Designing a minibinder for a Streptomyces ricin-type beta-trefoil lectin domain protein

How do you grip a site where small nonpolar side chains and exposed loop backbone sit beside long, charged arginines? A binder has to cover the greasy parts without leaving buried polar groups short of partners. That is the problem this Streptomyces ricin-type beta-trefoil lectin domain protein poses for a 76-residue minibinder. All structures and binding outcomes here are predicted rather than measured.

Target sequence: MSDGAAAASGPGPSRSARIFVSRATGACLDHSLDQKLRTYACNGLSYQRWTVHRLPDGTHRLRNHATGACLDHGETGLRSVDCSASATQKWTFTTWPDDSVELRSAATAACLDDSVALGLRALPCTRTSRQKWG

Starting binder: MRKLLKRIRARRRRTGILIVFDFYKLDDGYELIIESEDGEVEIIPLENEKQLRYIESLVDEVLNGPEYEILSVEPN

Predicted structure:
């Protein structure tokens, strides 16, 4: 499917690379095979870089540069696993006035959440700093 | 009106700080309140029993991991 031919509900498919910094903790979204999916002190390494693919339906898929895995939230919880077309790997971004981003699962309606006590989770959406990513 | 279902007291190993995890039943739903002795408070609202069981399992996993030492669980 070409970029132009796939566009149905906004800008066509695109991709960009970025880090995701938790406004609650200052840590970065991080995936490695050894340490698994987590937030961790920002270090500039590929484990903390994510390619954001904007999909034709306006949702986003996030693929980790180091592991090649995609951010996924379904029945077994929040994980990074082999990339697929599954709705569990689709995320709706909402940008707040302070330029932070909320990531809401298209499959579960839960929000990516970084808790000081619990670390990285997908939890019911609030509008707290735990669920804001810069 | 809220009813305490479970309280876990734990110490974060890196800092020695006491943190209390309180699971409550509310009139409509549940919540987890996490209070650390340094004054930090996190409130995690939960809509139903499925979310409660999920978060209980995650808290258990985290507290039995390397970051924490569990001090007490009530009721046991």
């Amino acid at each position: 499917m070409s970029d132009g031919a796939a566009a149905a509900s906004g800008p066509g498919p695109s991709r960009s690379a970025r880090i995701f910094v938790s406004r609650a903790t200052g840590a970065c979204l991080d995936h490695s095979l050894d340490q698994k999916l987590r937030t961790y002190a920002c270090n500039g390494l590929s484990y903390q870089r994510w390619t954001v693919h904007r999909l034709p339906d306006g949702t986003h898929r996030l693929r980790n540069h180091a592991t090649g895995a995609c951010l996924d939230h379904g029945e077994t919880g929040l994980r990074s696993v082999d990339c697929s077309a599954s709705a569990t790997q689709k995320w709706t971004f909402t940008t707040w006035p302070d330029d932070s981003v909320e990531l809401r699962s298209a499959a579960t309606a839960a929000c990516l959440d970084d808790s000081v006590a619990l670390g990285l989770r997908a939890l019911p959406c609030t509008r707290t700093s735990r669920q804001k990513w810069g | 009106m809220r009813k305490l279902l479970k309280r876990i007291r734990a110490r974060r190993r890196r800092t020695g700080i006491l943190i209390v995890f309180d699971f409550y039943k509310l009139d409509d739903g549940y919540e987890l309140i996490i209070e650390s002795e340094d004054g930090e408070v996190e409130i995690i609202p939960l809509e139903n029993e499925k979310q409660l069981r999920y978060i209980e399992s995650l808290v258990d996993e985290v507290l039995n991991g390397p970051e924490y030492e569990i001090l007490s669980v009530e009721p046991n």

The starting design is the first lead. Its fourth strand runs along the site, with Glu42 hydrogen bonding to target Ser115 and the backbone of Val116 and Ala117. Its other strands and its helix gather around the target's Val116 to Leu118 loop. Every substitution is in the binder and is judged against the current lead.

Trial 1 is Phe21Leu + Leu58Tyr + Tyr68His. Phe21 rests against target Ala117, Leu58 lies against target Arg121, and Tyr68 hydrogen bonds to the Ala117 backbone. The combination is predicted to impair binding severely and is dropped. No reliable bound structure emerges, and the blame cannot be divided among the three.

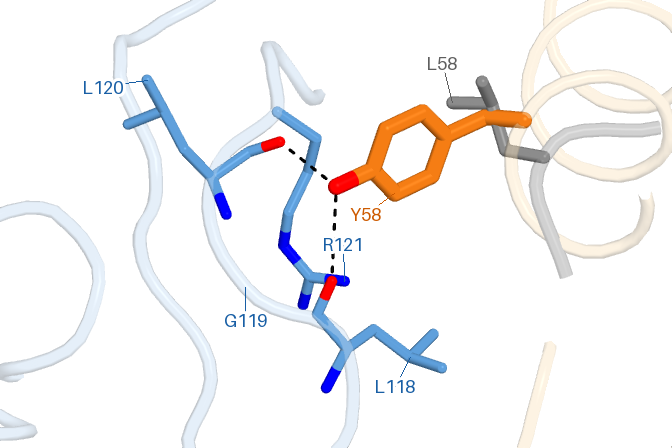
Leu58Tyr near target Leu118 and Arg121, with the old side chain gray, the new one orange and target residues blue. Each close-up shows one of several predicted models, with close polar atoms joined by dashes; the description keeps to bonds found in a majority of the models.

Trial 2, Ile19Tyr, changes a second-strand residue with no steady target contact. It is expected to help and becomes the current lead. Tyr19 reaches target Ala117, and binder Arg12 gains a hydrogen bond to that residue's backbone. The ring plausibly covers surface that isoleucine leaves open.

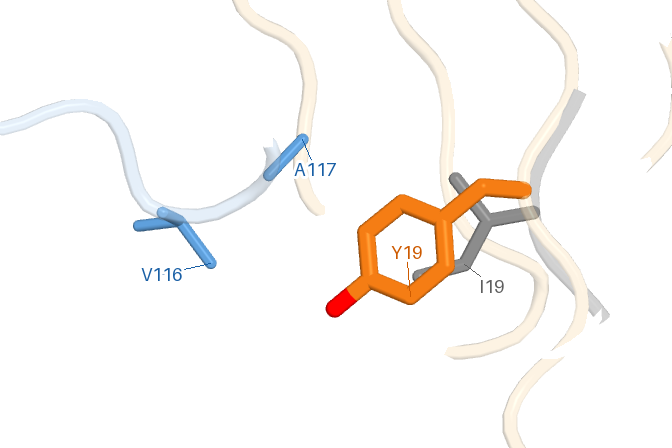
Ile19Tyr beside target Val116 and Ala117.

In trial 3, Ile34Phe replaces a third-strand side chain nestled against target Ala117 and Leu118. Predicted binding suffers badly, so Ile34 stays. Phenylalanine touches the same pair, but Arg12 loses its Ala117 bond, and binder Ile44 and Pro45 leave target Leu123 and Thr126. The bulkier ring may wedge the surfaces apart.

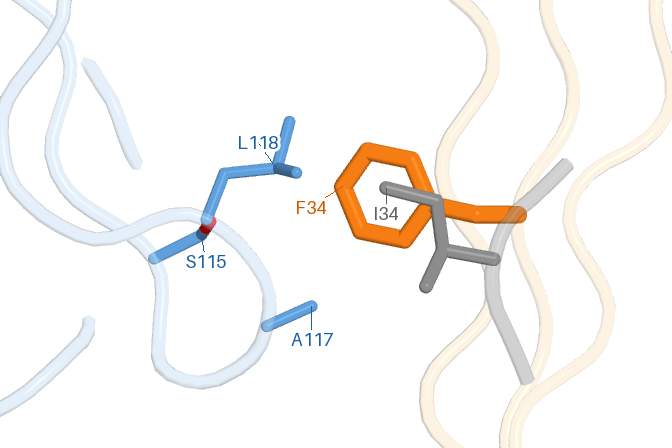
Ile34Phe with target Ser115, Ala117 and Leu118.

Trial 4 combines Tyr19Trp + Glu42His + Val62Trp. Tyr19 covers target Ala117, helical Val62 meets target Leu118, and Glu42 supplies its loop hydrogen bonds while touching target Arg130. The set is expected to hurt greatly and is discarded. It yields no dependable docking arrangement. Losing the carboxylate or crowding the loop with tryptophans could each be responsible.

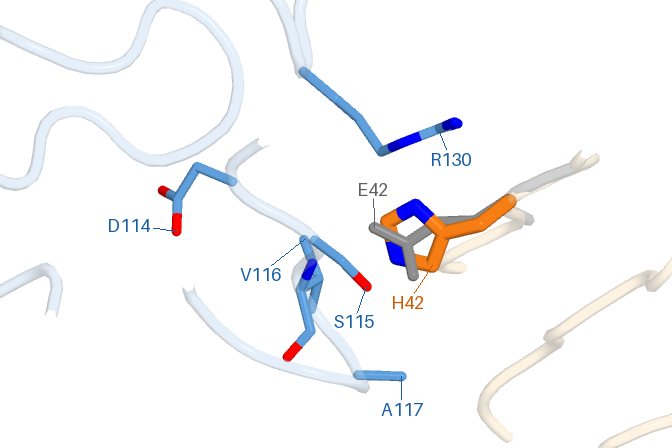
Glu42His, laid onto the earlier design's pose, near target Ser115, Val116, Ala117 and Arg130.

Trial 5, Tyr19Leu, swaps the ring lying on target Ala117 for an aliphatic side chain. Predicted binding is essentially unchanged, and the lead keeps tyrosine. Leucine only grazes Ala117, and Arg12's bond to that residue disappears, suggesting that neither the ring nor that bond is essential.

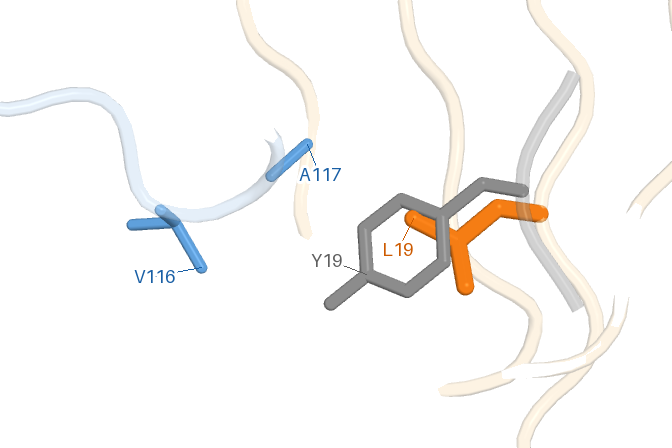
Tyr19Leu next to target Val116 and Ala117.

Trial 6 is Tyr68Glu, at the fifth-strand residue that hydrogen bonds to the backbone of target Ala117. This is predicted to impair binding sharply, and Tyr68 remains. The variant cannot be placed on the target with confidence. A shorter, negatively charged side chain probably suits this nonpolar loop poorly.

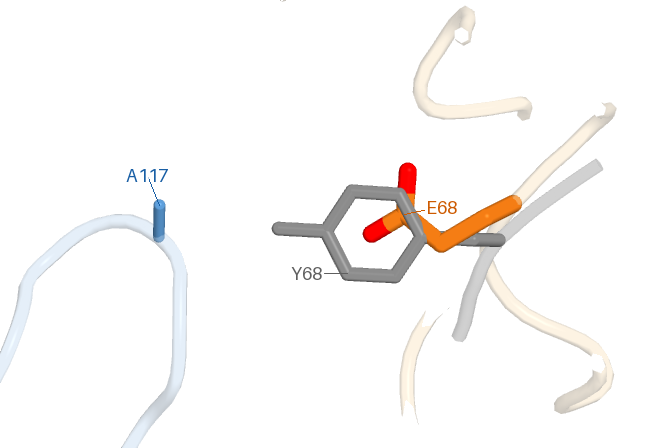
Tyr68Glu beside target Ala117.

Trial 7, Gln51Arg, alters a helix residue that just brushes target Pro124. It is expected to hurt considerably and is not kept. Arginine actually makes fuller contact with Pro124, so the contacts do not explain the result.

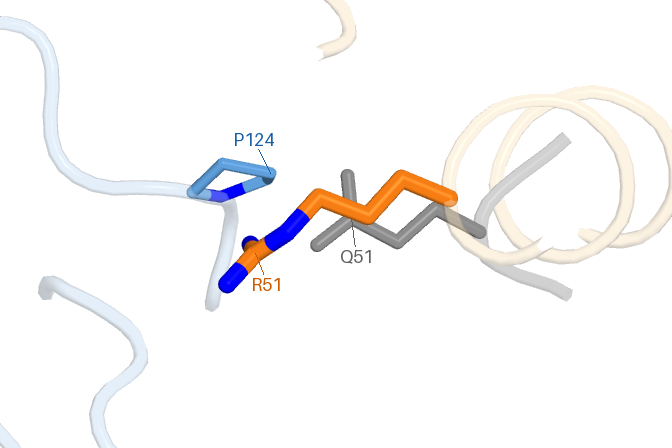
Gln51Arg near target Pro124.

In trial 8, Phe21Tyr adds a hydroxyl to the second-strand ring that rests on target Ala117. A large loss of binding is predicted, so phenylalanine stays. No convincing complex forms in the model. The hydroxyl may lack room or a hydrogen-bonding partner.

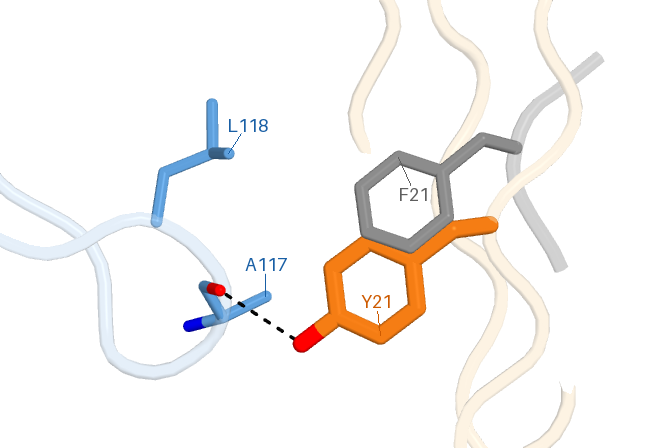
Phe21Tyr with target Ala117 and Leu118.

Trial 9 is Arg12Asn + Val41Lys + Pro45Asp. First-strand Arg12 bonds to the backbone of target Val116 and Ala117; on the fourth strand, Val41 has no stable target partner and Pro45 touches target Thr126. Together they are predicted to impair binding, and the lead stands. None of the new residues holds a target contact, although binder Gln51 settles against target Pro124. Asparagine is probably too short to replace arginine, but its effect is not isolated.

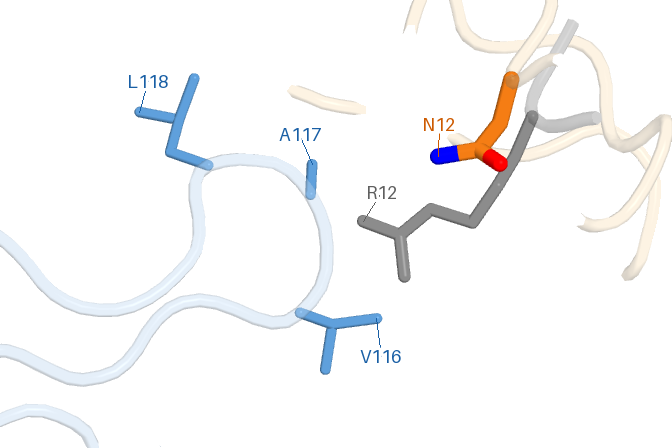
Arg12Asn near target Val116, Ala117 and Leu118.

Trial 10, Glu40Asn, changes a fourth-strand residue that scarcely reaches target Val116. Binding is predicted to improve, and Asn40 joins the current lead. It now sits against Val116, perhaps because a neutral amide is easier than a carboxylate to bring beside a nonpolar group.

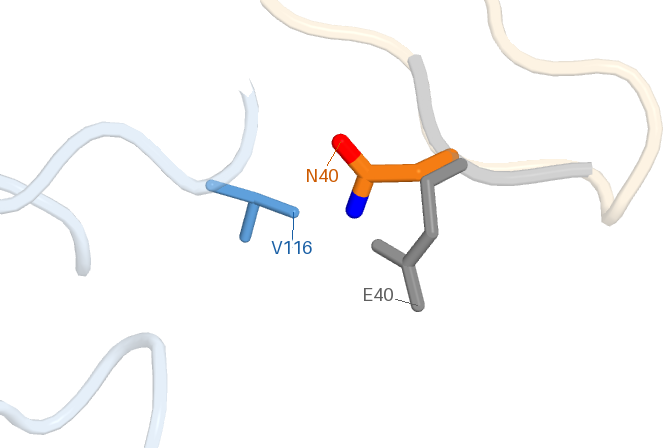
Glu40Asn beside target Val116.

Trial 11 brings Leu58Ile + Leu63Phe + Pro75Glu. In the current lead, helical Leu58 touches target Leu118 and Arg121, while Leu63 in the helix and Pro75 in the fifth strand make no lasting target contact. The trio is expected to help, and all three carry forward. Ile58 retains only Arg121, and the other two still do not engage the target. Binder Tyr54 gains hydrogen bonds to target His73 and the Ala122 backbone, and Gln51 meets target Pro124. Meanwhile Arg12 loses its Ala117 bond and binder Val59 leaves Leu118. The helix seems to reseat, though no single substitution can take the credit.

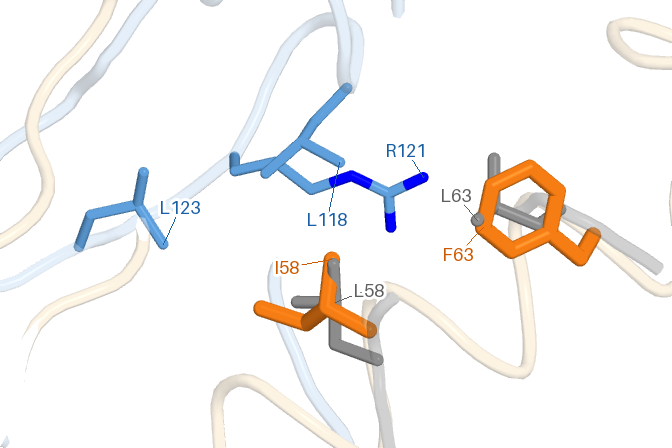
Leu58Ile + Leu63Phe with target Leu118, Arg121 and Leu123.

Trial 12, Tyr68Phe, removes the hydroxyl from the residue that bonds to the backbone of target Ala117. The prediction is for about the same binding, so Tyr68 is retained. Phenylalanine lies against Ala117, and binder Ile58 picks up target Leu118. Ring contact can apparently stand in for the hydrogen bond.

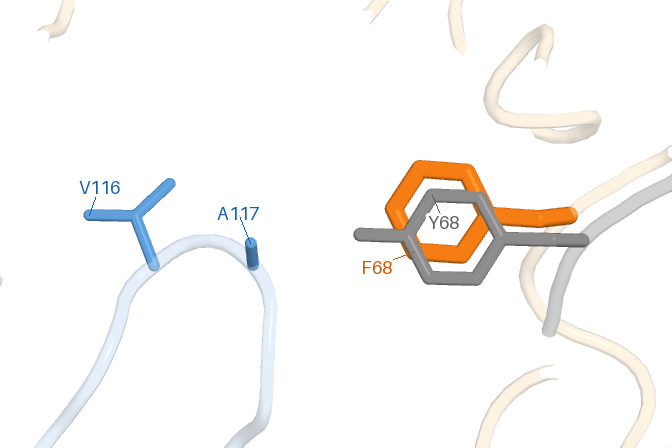
Tyr68Phe next to target Val116 and Ala117.

Trial 13 is Ile58Phe, enlarging the side chain that leans on target Arg121. It is predicted to impair binding heavily and is set aside. Yet Phe58 keeps Arg121 and joins binder Phe21 and Val59 in gaining target Leu118, while Arg12 recovers its Ala117 bond. These gains do not account for the outcome; strain from fitting the ring is one possibility.

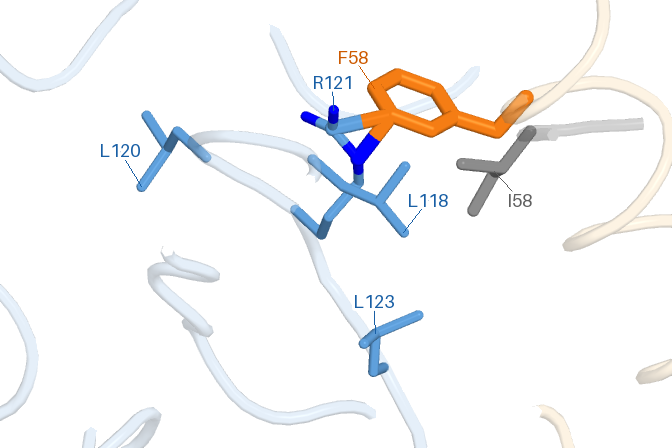
Ile58Phe among target Leu118, Leu120, Arg121 and Leu123.

Trial 14, Ile58Met, puts a flexible chain at the same contact with target Arg121. This is expected to hurt, and Ile58 stays. Methionine additionally reaches target Leu123, but Tyr54 loses its hydrogen bonds and Gln51 leaves target Pro124. The extra reach may unseat the neighboring stretch of helix.

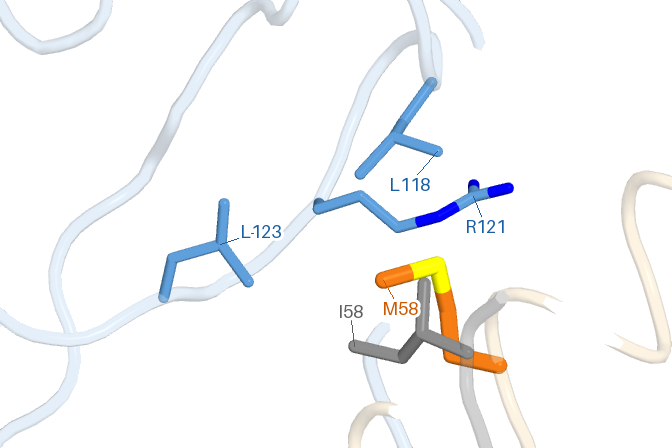
Ile58Met with target Leu118, Arg121 and Leu123.

Trial 15 makes Ile58Thr + Glu61Asp + Val62Ile along the helix. Ile58 leans on target Arg121, Glu61 forms a salt bridge with it, and Val62 touches target Leu118. Weaker binding is predicted, so none is kept. Thr58 and Ile62 hold their partners and Arg12 regains its Ala117 bond, but the salt bridge and Tyr54's bond to target His73 vanish. Aspartate's shorter reach is a plausible cause, though the other changes may contribute.

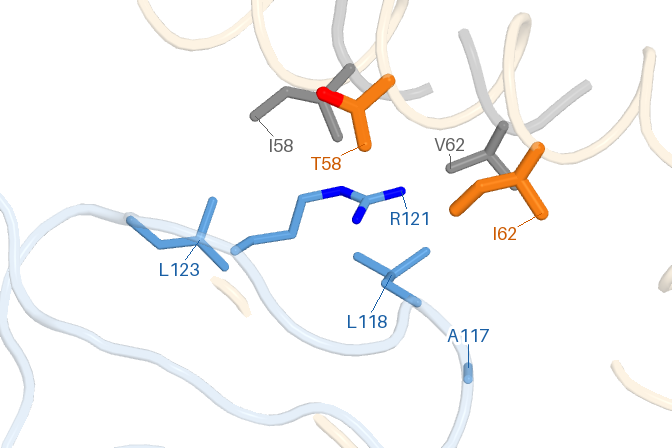
Ile58Thr + Val62Ile near target Ala117, Leu118, Arg121 and Leu123.

Trial 16, Tyr68Arg, exchanges the aromatic partner of the target Ala117 backbone for a flexible cation. It is expected to hurt badly, leaving the lead unchanged. Arginine preserves the backbone bond, while Tyr54 loses target His73. Taken with the glutamate and phenylalanine variants, this suggests that an uncharged ring matters more here than the hydrogen bond.

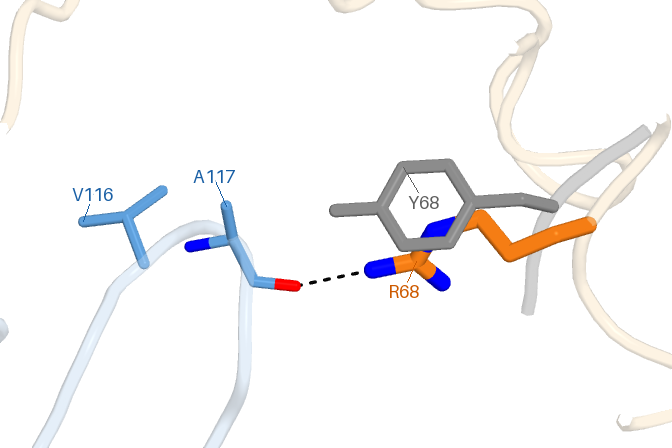
Tyr68Arg beside target Val116 and Ala117.

The best design overall is the trial 11 variant, carrying Ile19Tyr + Glu40Asn + Leu58Ile + Leu63Phe + Pro75Glu. It is predicted to bind far better than the start, with a confidently modelled interface.

Final binder: MRKLLKRIRARRRRTGILYVFDFYKLDDGYELIIESEDGNVEIIPLENEKQLRYIESIVDEVFNGPEYEILSVEEN

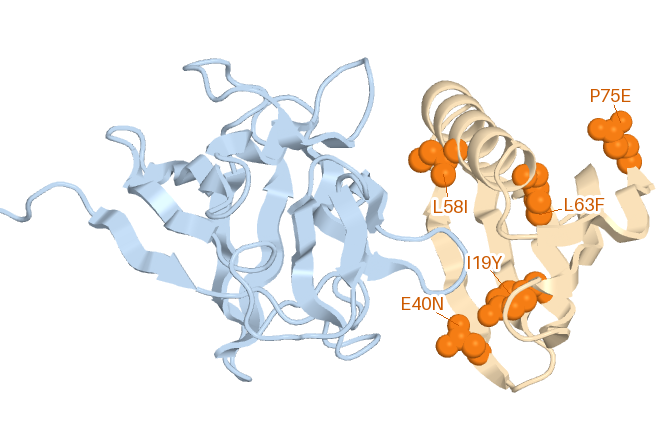
The final complex, with the target pale blue, the binder pale orange and side chains that differ from the start as orange spheres.

For this target, the predictions favor a snug, mostly uncharged surface around its Val116 to Leu118 loop. On the binder, that means phenylalanine at 21, isoleucine at 34, tyrosine or phenylalanine at 68, tyrosine or leucine at 19, and a neutral amide at 40. The best model also covers the loop with Val62, bonds to its backbone through Arg12 and Glu42, and lays Ile43, Ile44 and Pro45 against target Arg130, Leu123 and Thr126, respectively, although none of these binder positions is tested alone.

Along the helix, the favored arrangement has compact Ile58 and acidic Glu61 at target Arg121, glutamine rather than arginine at 51, and Tyr54 bonding to target His73 and Ala122. The predictions argue against phenylalanine at 34 or 58, methionine at 58, a hydroxyl on the ring at 21, and either charge at 68. They also caution against chasing extra contacts, since a side chain can touch more of this target and still lower the expected binding.